# Side-chain substitutions in a nanobody modelled against an archaeal DUF4258 protein

The target sequence, from an archaeal DUF4258 domain-containing protein: MRNIIFEIIDKTGRKIHLSKERWGKHIRLLHPEIIKPEEVAEVLKKPEIINESDRGENVRWYYKYDKRRKEYFKVSVKYLNGTGYVITAHYTRKIE

The starting binder, a 112-residue nanobody (VHH): EVQLVESGGGLVQAGGSLRLSCVASGITVSKSILAWYRQPPGNERDWVATINKHFILYADSVKGRFTVSRDNAKNTLYLQMNSLEPEDTATYYCWDFNNIIWGQGTLVTVSS

This is the structural model for those sequences.
């Protein structure tokens, strides 16, 4: 069994996965307000903004506004050859 | 001073078309992350579409019927709405993600 919490197809038709390691050792540790990995998946499936790094880093940022928090839920994804993995997720008021 | 001014709303029969405009000042539309939202009567604002340098994204409910575009010379954002349904009735707002500013809105009413 692989150490993957989910693998989904995002809004743009690209495959993205979230590993147990990135969830437990990074997102949950640094951003404990993010309780459910399904929240991450929902932003990837139904983002309101997708932006990309112009620096050739193969990174996309997915955003969805959270009305209760009055902040954007931001998910950062690294891509390699059209397949992506979640790097991190957190709430922010700033769009990159 | 940043301003967004929407126009082009009106009464239209189901199946009809309208084009909304959002004229911007104090920002450059081609360098901005802009969106259309709508507020149905008595409801919260719902996201409709976003345009930025890299992507144009649409809500599932309008995909294939609505098209966002820009005219950089006029510093204007457009929303072309086709195959309108009564459920599209709402006040439509232009939104600038970076400056956190709304326009005044323009009312679209779709009759059956």
């Amino acid at each position: 069994m692989r150490n993957i919490i989910f693998e989904i197809i995002d809004k743009t038709g690209r495959k993205i996965h979230l590993s147990k390691e990135r969830w437990g050792k990074h997102i949950r540790l640094l951003h404990p307000e993010i309780i459910k990995p399904e929240e991450v998946a929902e932003v990837l499936k139904k983002p309101e903004i997708i932006n990309e790094s112009d620096r050739g880093e193969n990174v996309r940022w997915y955003y969805k506004y959270d009305k209760r928090r009055k902040e954007y839920f931001k998910v950062s994804v690294k891509y390699l050859n059209g397949t992506g993995y979640v790097i991190t997720a957190h709430y922010t008021r700033k769009i990159e | 001073e940043v301003q967004l001014v929407e126009s082009g709303g009106g009464l239209v029969q189901a199946g009809g078309s309208l084009r909304l405009s959002c004229v911007a000042s104090g920002i450059t539309v081609s360098k901005s992350i802009l969106a259309w939202y709508r507020q149905p009567p008595g409801n919260e604002r719902d996201w409709v579409a976003t345009i930025n340098k890299h992507f144009i994204l649409y809500a599932d409910s309008v995909k294939g019927r609505f098209t966002v575009s820009r005219d950089n010379a006029k510093n204007t954002l457009y929303l072309q709405m086709n195959s309108l349904e009564p459920e599209d009735t709402a006040t439509y707002y232009c939104w600038d993600f970076n400056n956190i500013i709304w326009g005044q809105g323009t009312l679209v009413t779709v009759s059956s």

The site centred on the target strand from Glu48 to Glu52, together with Arg60, Tyr65, Lys70 and Tyr72 in other strands and loop residues including Lys11, Asp54, Lys67, Arg93 and Ile95. All structures and binding outcomes described here were computed, and none was measured. Residues are numbered sequentially along each chain, without an antibody numbering scheme.

In the starting model, binder CDR2 lay along the central strand, while binder Ile33 and Phe97 met target Ile49 and Ile95. The framework added polar contacts with target Lys11, Glu48 and Lys67. Each substitution was made in, and compared with, the best design so far, termed the working design.

## p.Lys53Arg

The CDR2 substitution p.Lys53Arg was predicted to be affinity-neutral. Arginine preserved the positive charge and the salt bridge to target Asp54, although neighbouring binder His54 lost its hydrogen bond to that aspartate. Either basic side chain appeared to serve, and the working design kept lysine.

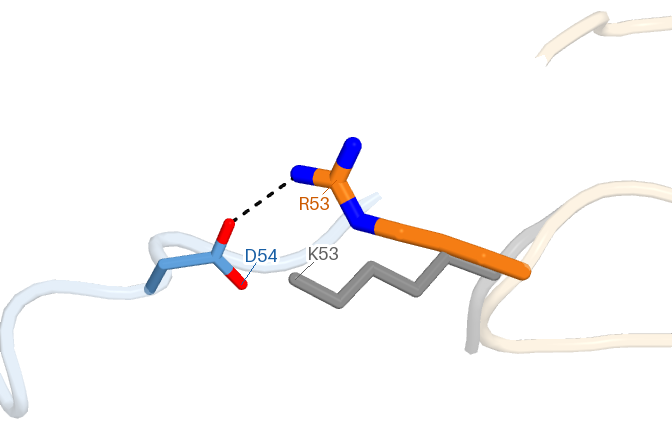
Binder p.Lys53Arg beside target Asp54, with the old side chain in gray, the new one in orange and the target in blue. Throughout, dashed lines are the polar contacts of just the one model drawn; the text follows the consensus of the predictions, so the two can differ.

## p.Phe55Ile

The predicted effect of p.Phe55Ile on binding was negative. This CDR2 phenylalanine had rested against target Ile50, Glu52 and Arg60, whereas the variant could not be placed reliably. Isoleucine is also hydrophobic, so the loss suggested that the broad, flat shape of the ring mattered. Phenylalanine was retained.

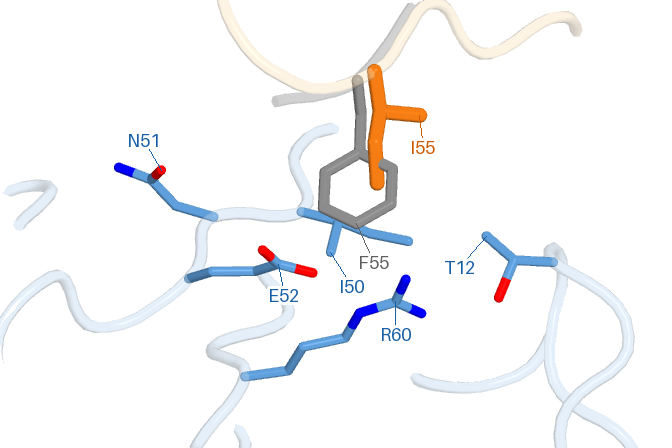
Binder p.Phe55Ile with target Thr12, Ile50, Asn51, Glu52 and Arg60.

## p.His54Asn

After p.His54Asn, the binder was expected to hold the target more loosely than the working design did. The CDR2 histidine had lain against target Glu52 and formed hydrogen bonds with its backbone and with target Asp54. Asparagine left the binding mode uncertain and was not adopted. Its amide can form hydrogen bonds, but may have lacked the reach and surface of the ring.

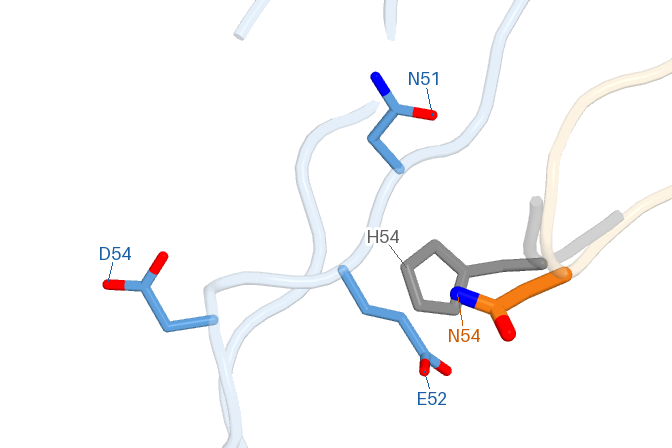
Binder p.His54Asn near target Asn51, Glu52 and Asp54.

## p.Tyr58Lys

Predicted binding worsened with p.Tyr58Lys in CDR2. Tyrosine had bonded to target Lys11 through its backbone, which lysine also possesses, so this contact did not explain why the variant lacked a dependable pose. Added positive charge near the salt bridge between binder Asp60 and target Lys11 was one possible cause. Tyrosine stayed.

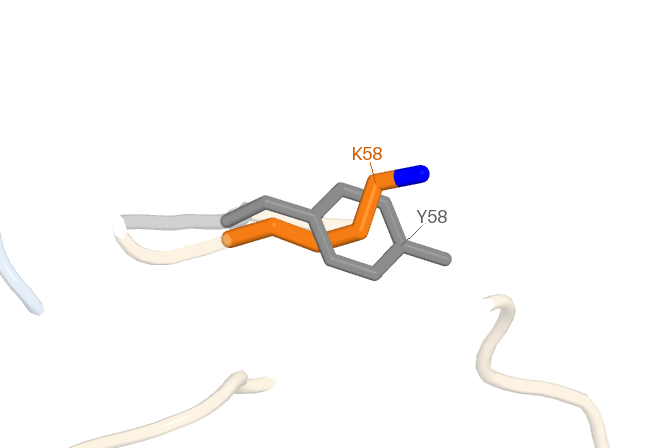
Binder p.Tyr58Lys, with no target residue close enough to be drawn.

## p.Phe55Lys

The substitution p.Phe55Lys was computed to be affinity-reducing. The ring's contacts with target Ile50, Glu52 and Arg60 gave way to a poorly defined complex, and the design was set aside. Lysine could in principle pair with target Glu52, but a flexible, charged chain was probably a poor cover for the nonpolar surface there.

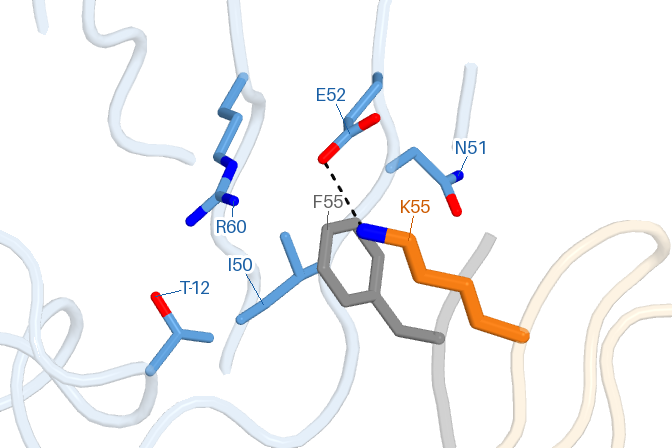
Binder p.Phe55Lys among target residues including Ile50, Glu52 and Arg60.

## p.Lys53Tyr

The modelled effect of p.Lys53Tyr on binding was unfavorable. Tyrosine removed the charge behind the salt bridge to target Asp54, and no trustworthy arrangement of the complex emerged. Taken with the tolerance of arginine, this suggested that the position needed a positive charge, and lysine remained.

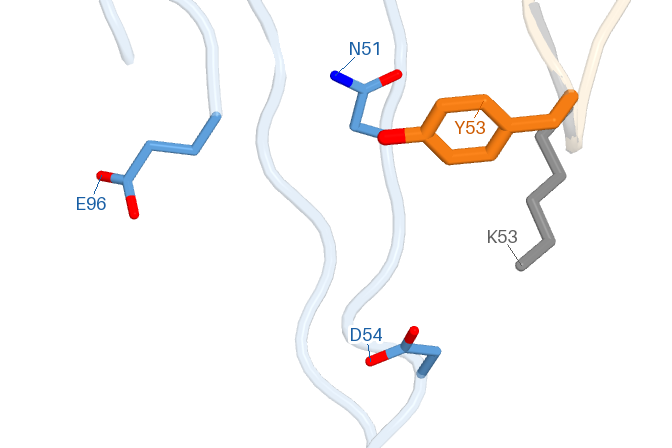
Binder p.Lys53Tyr with target Asn51, Asp54 and Glu96.

## p.Phe55Glu

With p.Phe55Glu, the binder's predicted grip was looser than that of the working design. Glutamate might have paired with target Arg60, but it also brought a like charge toward target Glu52 and offered little to target Ile50. The variant had no reliable placement and was dropped. Neither charge appeared able to replace the ring's packing.

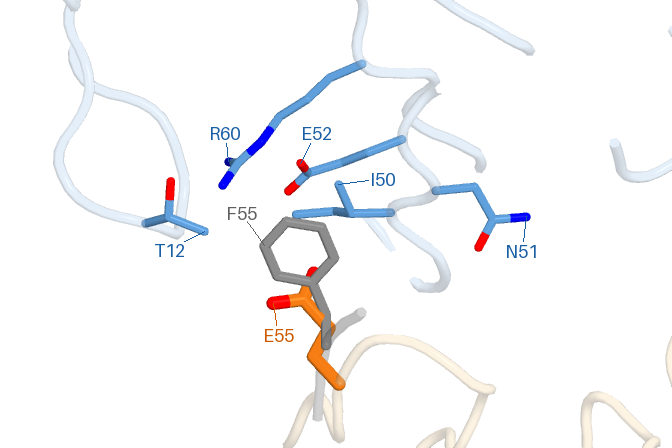
Binder p.Phe55Glu alongside target Thr12, Ile50, Asn51, Glu52 and Arg60.

## p.Thr50Arg

The prediction classed p.Thr50Arg as strongly affinity-reducing. This CDR2 threonine had sat against target Glu48 and hydrogen-bonded to its backbone. Such a short side chain can do so only at close range, so arginine probably found too little room. Its complex was not modelled with confidence, and the working design was unchanged.

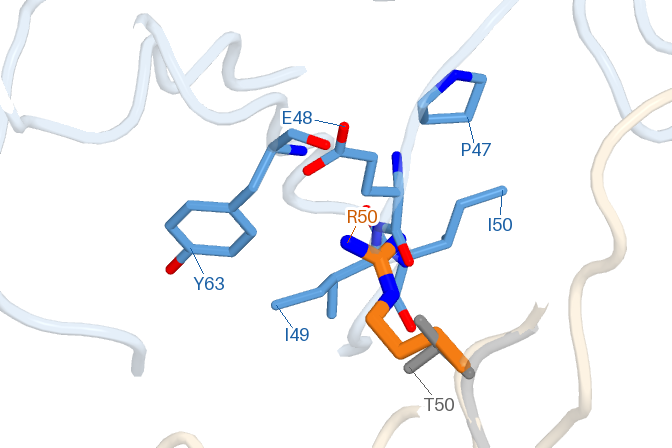
The p.Thr50Arg variant laid onto the earlier design's pose, with target Pro47, Glu48, Ile49, Ile50 and Tyr63.

## p.Thr50Ser

The predicted effect of p.Thr50Ser on binding was positive. Serine kept the hydrogen bond to the backbone of target Glu48 while giving up threonine's packing against that residue. The hydroxyl therefore seemed to be the useful group, and removing the methyl may have eased a close fit. This became the working design.

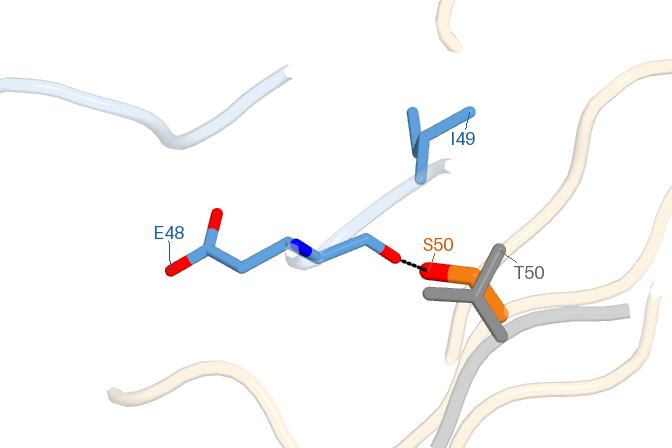
Binder p.Thr50Ser beside target Glu48 and Ile49.

## p.Phe55Leu

Computed binding weakened with p.Phe55Leu. In the working design, the ring spanned target Ile50, Asn51, Glu52 and Arg60, but with leucine the binder's position was uncertain. As with isoleucine, a branched aliphatic group seemed unable to reproduce an aromatic face, and it was not carried forward.

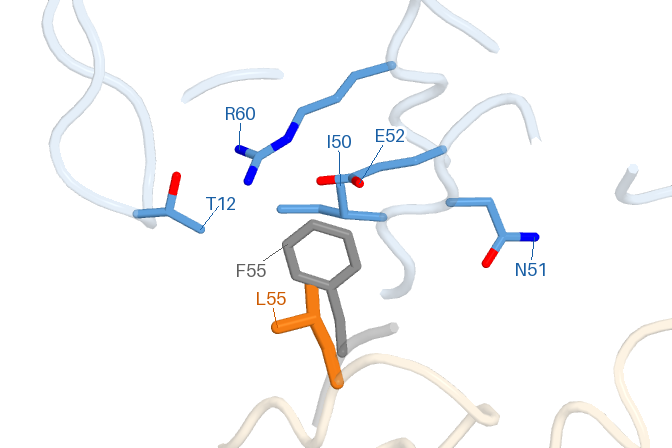
Binder p.Phe55Leu with target Thr12, Ile50, Asn51, Glu52 and Arg60.

## p.Asn98Gln

In CDR3, p.Asn98Gln was predicted to be affinity-neutral. Asparagine had only grazed target Ile95, and glutamine made no persistent contact with the target. Exchanging one polar amide for another beside a hydrophobic residue apparently cost and offered little, so the working design stood.

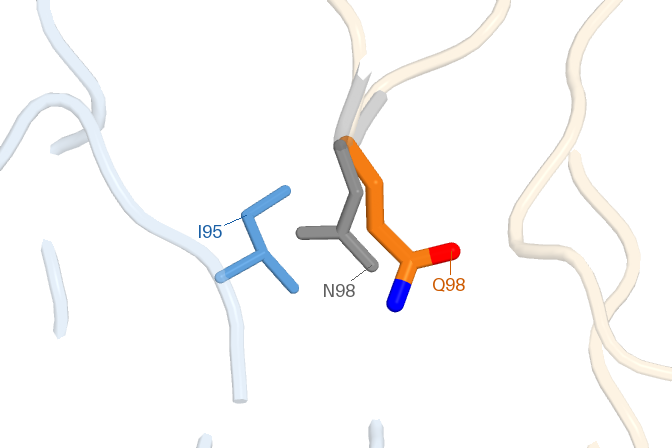
Binder p.Asn98Gln near target Ile95.

## p.Ile33Met

The computed effect of p.Ile33Met on binding was strongly positive. Both side chains at this CDR1 position contacted target Ile49 and Ile95, and the differences lay elsewhere. Binder Tyr37 came to rest against target Glu48, binder Trp47 gained a hydrogen bond to that residue's backbone, and binder Asn52 closed against target Ile49. Binder Leu57 lost contact with target Pro47.

Unbranched, flexible methionine may have adapted better to the hydrophobic patch and let the surrounding binder surface settle onto the strand. Met33 joined Ser50 in the working design.

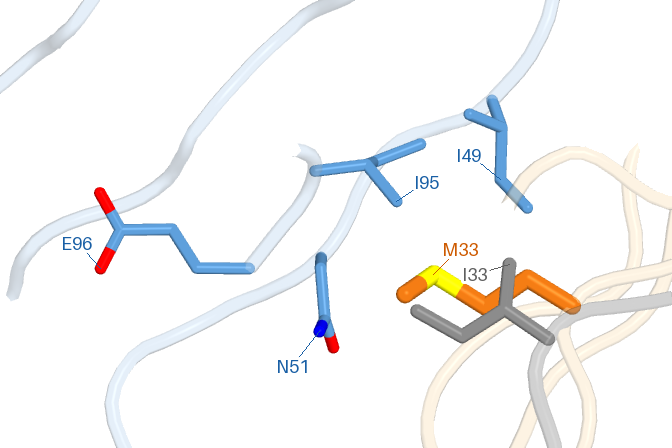
Binder p.Ile33Met with target Ile49, Asn51, Ile95 and Glu96.

## p.Leu57Ala

After p.Leu57Ala, the binder was predicted to hold the target far more loosely than the working design did. This CDR2 leucine had covered target Ile49 and Ile50, and the alanine variant found no convincing pose. A methyl group was probably too short to maintain this central hydrophobic contact. Leucine was kept.

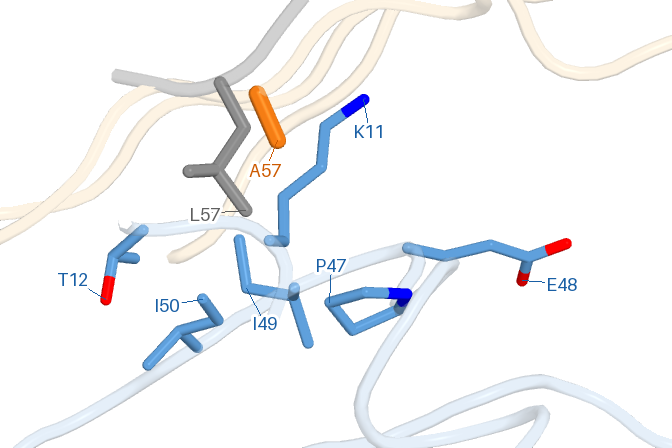
Binder p.Leu57Ala with target Lys11, Thr12 and Pro47 through Ile50.

## p.Ile100Asp

Predicted binding worsened greatly with p.Ile100Asp. In the working design, this CDR3 isoleucine lay against target Tyr65 and Tyr72, whereas aspartate made no lasting target contact. Binder Tyr37 also lost its hydrogen bond and packing with target Glu48, and binder Trp47 lost its bond to that residue's backbone.

Binder Met33 gained contact with target Asn51 and binder Asp46 formed a salt bridge with target Lys67, but binder Lys63 approached the like charge of target Lys11. A short acid probably suited the aromatic surface poorly and allowed the interface to shift. The design was discarded.

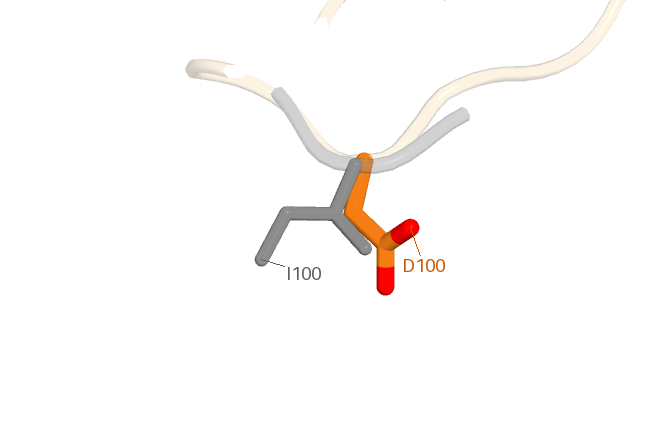
Binder p.Ile100Asp, with the old binder laid onto the new pose and no target residue close enough to be drawn.

## p.Asn98Pro

The prediction marked p.Asn98Pro as affinity-enhancing. Proline sat against target Ile95, which asparagine had only brushed, and binder Trp95 gained a hydrogen bond to target Tyr72. The nonpolar ring probably matched isoleucine better than either amide had, and its rigidity may have steadied CDR3. Pro98 was added to the working design.

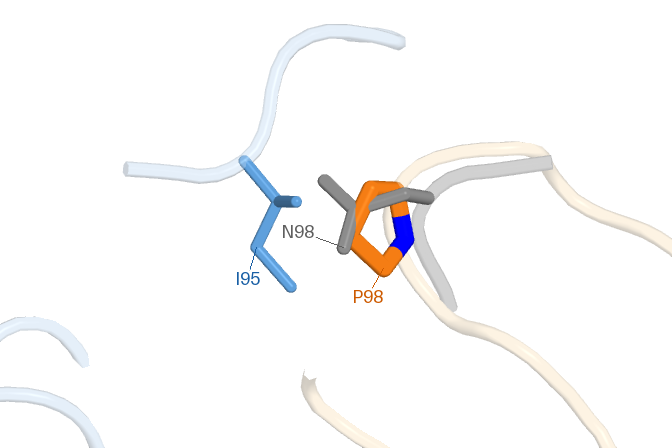
Binder p.Asn98Pro beside target Ile95.

## p.Phe55Ile in the Met33, Ser50 and Pro98 background

The predicted effect of p.Phe55Ile on binding was again negative. This time the complex could be interpreted: isoleucine retained contact with target Ile50 but did not reach Asn51, Glu52 or Arg60. Binder His54 gained packing and a hydrogen bond with target Asn51, while binder Met33 lost contact with target Ile49. This supported the inference that the ring's breadth mattered, and phenylalanine stayed.

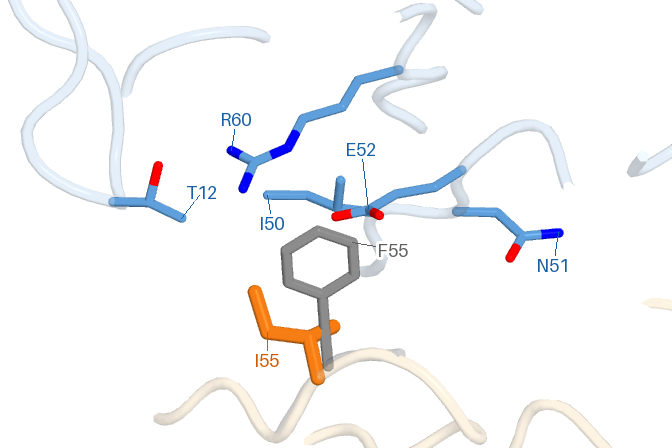
Binder p.Phe55Ile near target Thr12, Ile50, Asn51, Glu52 and Arg60.

## p.Phe97Leu

After p.Phe97Leu, the modelled hold on the target was looser than in the working design. At this CDR3 position, leucine kept the contacts with target Ile49 and Tyr72, including the hydrogen bond from its own backbone to Tyr72, but lost those with target Glu48 and Ile95.

Packing also lapsed between binder Met33 and target Ile49 and between binder Tyr37 and target Glu48, as did the hydrogen bond from binder Trp95 to target Tyr72. The larger phenylalanine appeared to support its neighbours and was retained.

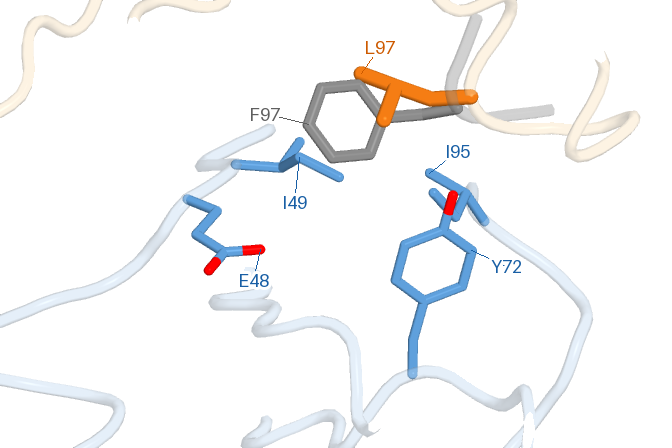
Binder p.Phe97Leu with target Glu48, Ile49, Tyr72 and Ile95.

## p.Ser50Pro

Computed binding fell sharply with p.Ser50Pro. Serine had hydrogen-bonded to the backbone of target Glu48 and, in this working design, also touched target Ile49. The proline variant could not be positioned reliably and was rejected. Proline lacks the hydroxyl and may also have distorted the binder's backbone, so compactness alone seemed insufficient.

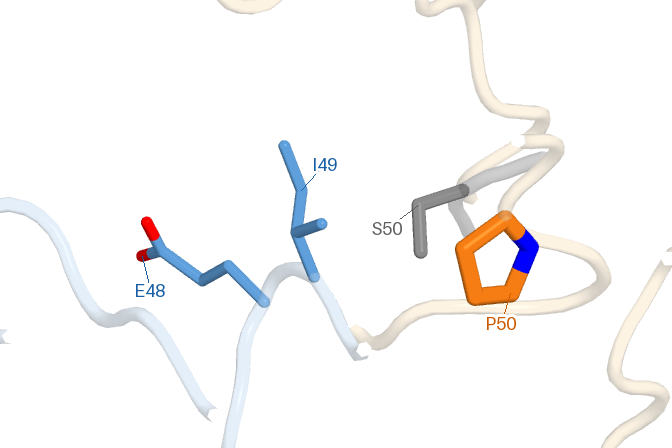
Binder p.Ser50Pro next to target Glu48 and Ile49.

## p.Ile100Arg

The substitution p.Ile100Arg was predicted to be affinity-enhancing. Isoleucine had by now been in contact with target Tyr65, Tyr72 and Arg93. Arginine gave up Tyr65, kept Tyr72 and Arg93, and added a hydrogen bond to the backbone of target Lys70.

Its charge lay close to that of target Arg93, so simple charge pairing did not explain the gain. More plausibly, its long chain preserved packing that aspartate could not, while its tip reached the backbone. Arg100 was adopted.

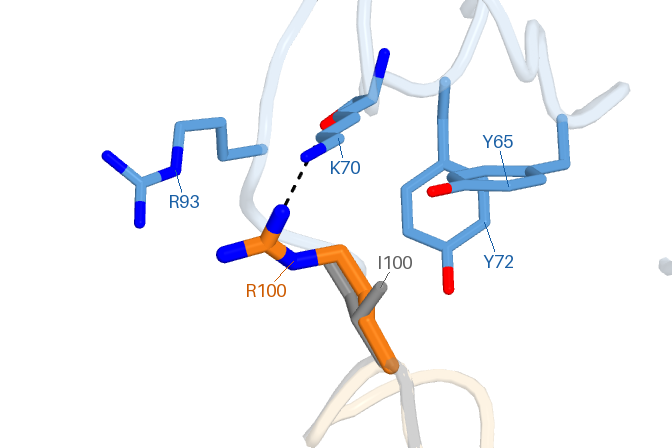
Binder p.Ile100Arg with target Tyr65, Lys70, Tyr72 and Arg93.

## p.Ile33Met/p.Thr50Ser/p.Asn98Pro/p.Ile100Arg

The best design overall combined these four substitutions. It was predicted to bind far better than the starting nanobody, and its interface was modelled with confidence.

Its sequence: EVQLVESGGGLVQAGGSLRLSCVASGITVSKSMLAWYRQPPGNERDWVASINKHFILYADSVKGRFTVSRDNAKNTLYLQMNSLEPEDTATYYCWDFPNRIWGQGTLVTVSS

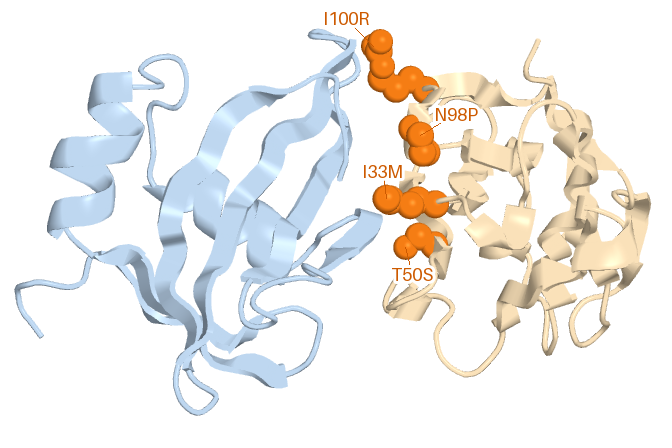
The whole final complex, with the target in pale blue, the binder in pale orange and the side chains of p.Ile33Met/p.Thr50Ser/p.Asn98Pro/p.Ile100Arg as orange spheres.

Against this target, the predictions favored hydrophobic coverage of target Ile49, Ile50 and Ile95, supplied by flexible methionine at binder position 33, phenylalanine at 55 and 97, leucine at 57 and proline at 98. Binder Trp47, Ser50 and Asn52 hydrogen-bonded to the backbone of the central strand, with a small hydroxyl-bearing side chain preferred at 50. Around this core, the models favored a positive charge at binder position 53 for target Asp54, histidine at 54, and a long side chain able to pack and donate a hydrogen bond at 100. Framework contacts with target Lys11, Glu48 and Lys67 completed the interface, although those binder residues were not varied.

The predictions disfavored aliphatic or charged residues at binder position 55, smaller side chains at 54, 57 and 97, loss of the charge at 53, and lysine at 58. The largest predicted losses came from arginine or proline at 50, alanine at 57 and aspartate at 100.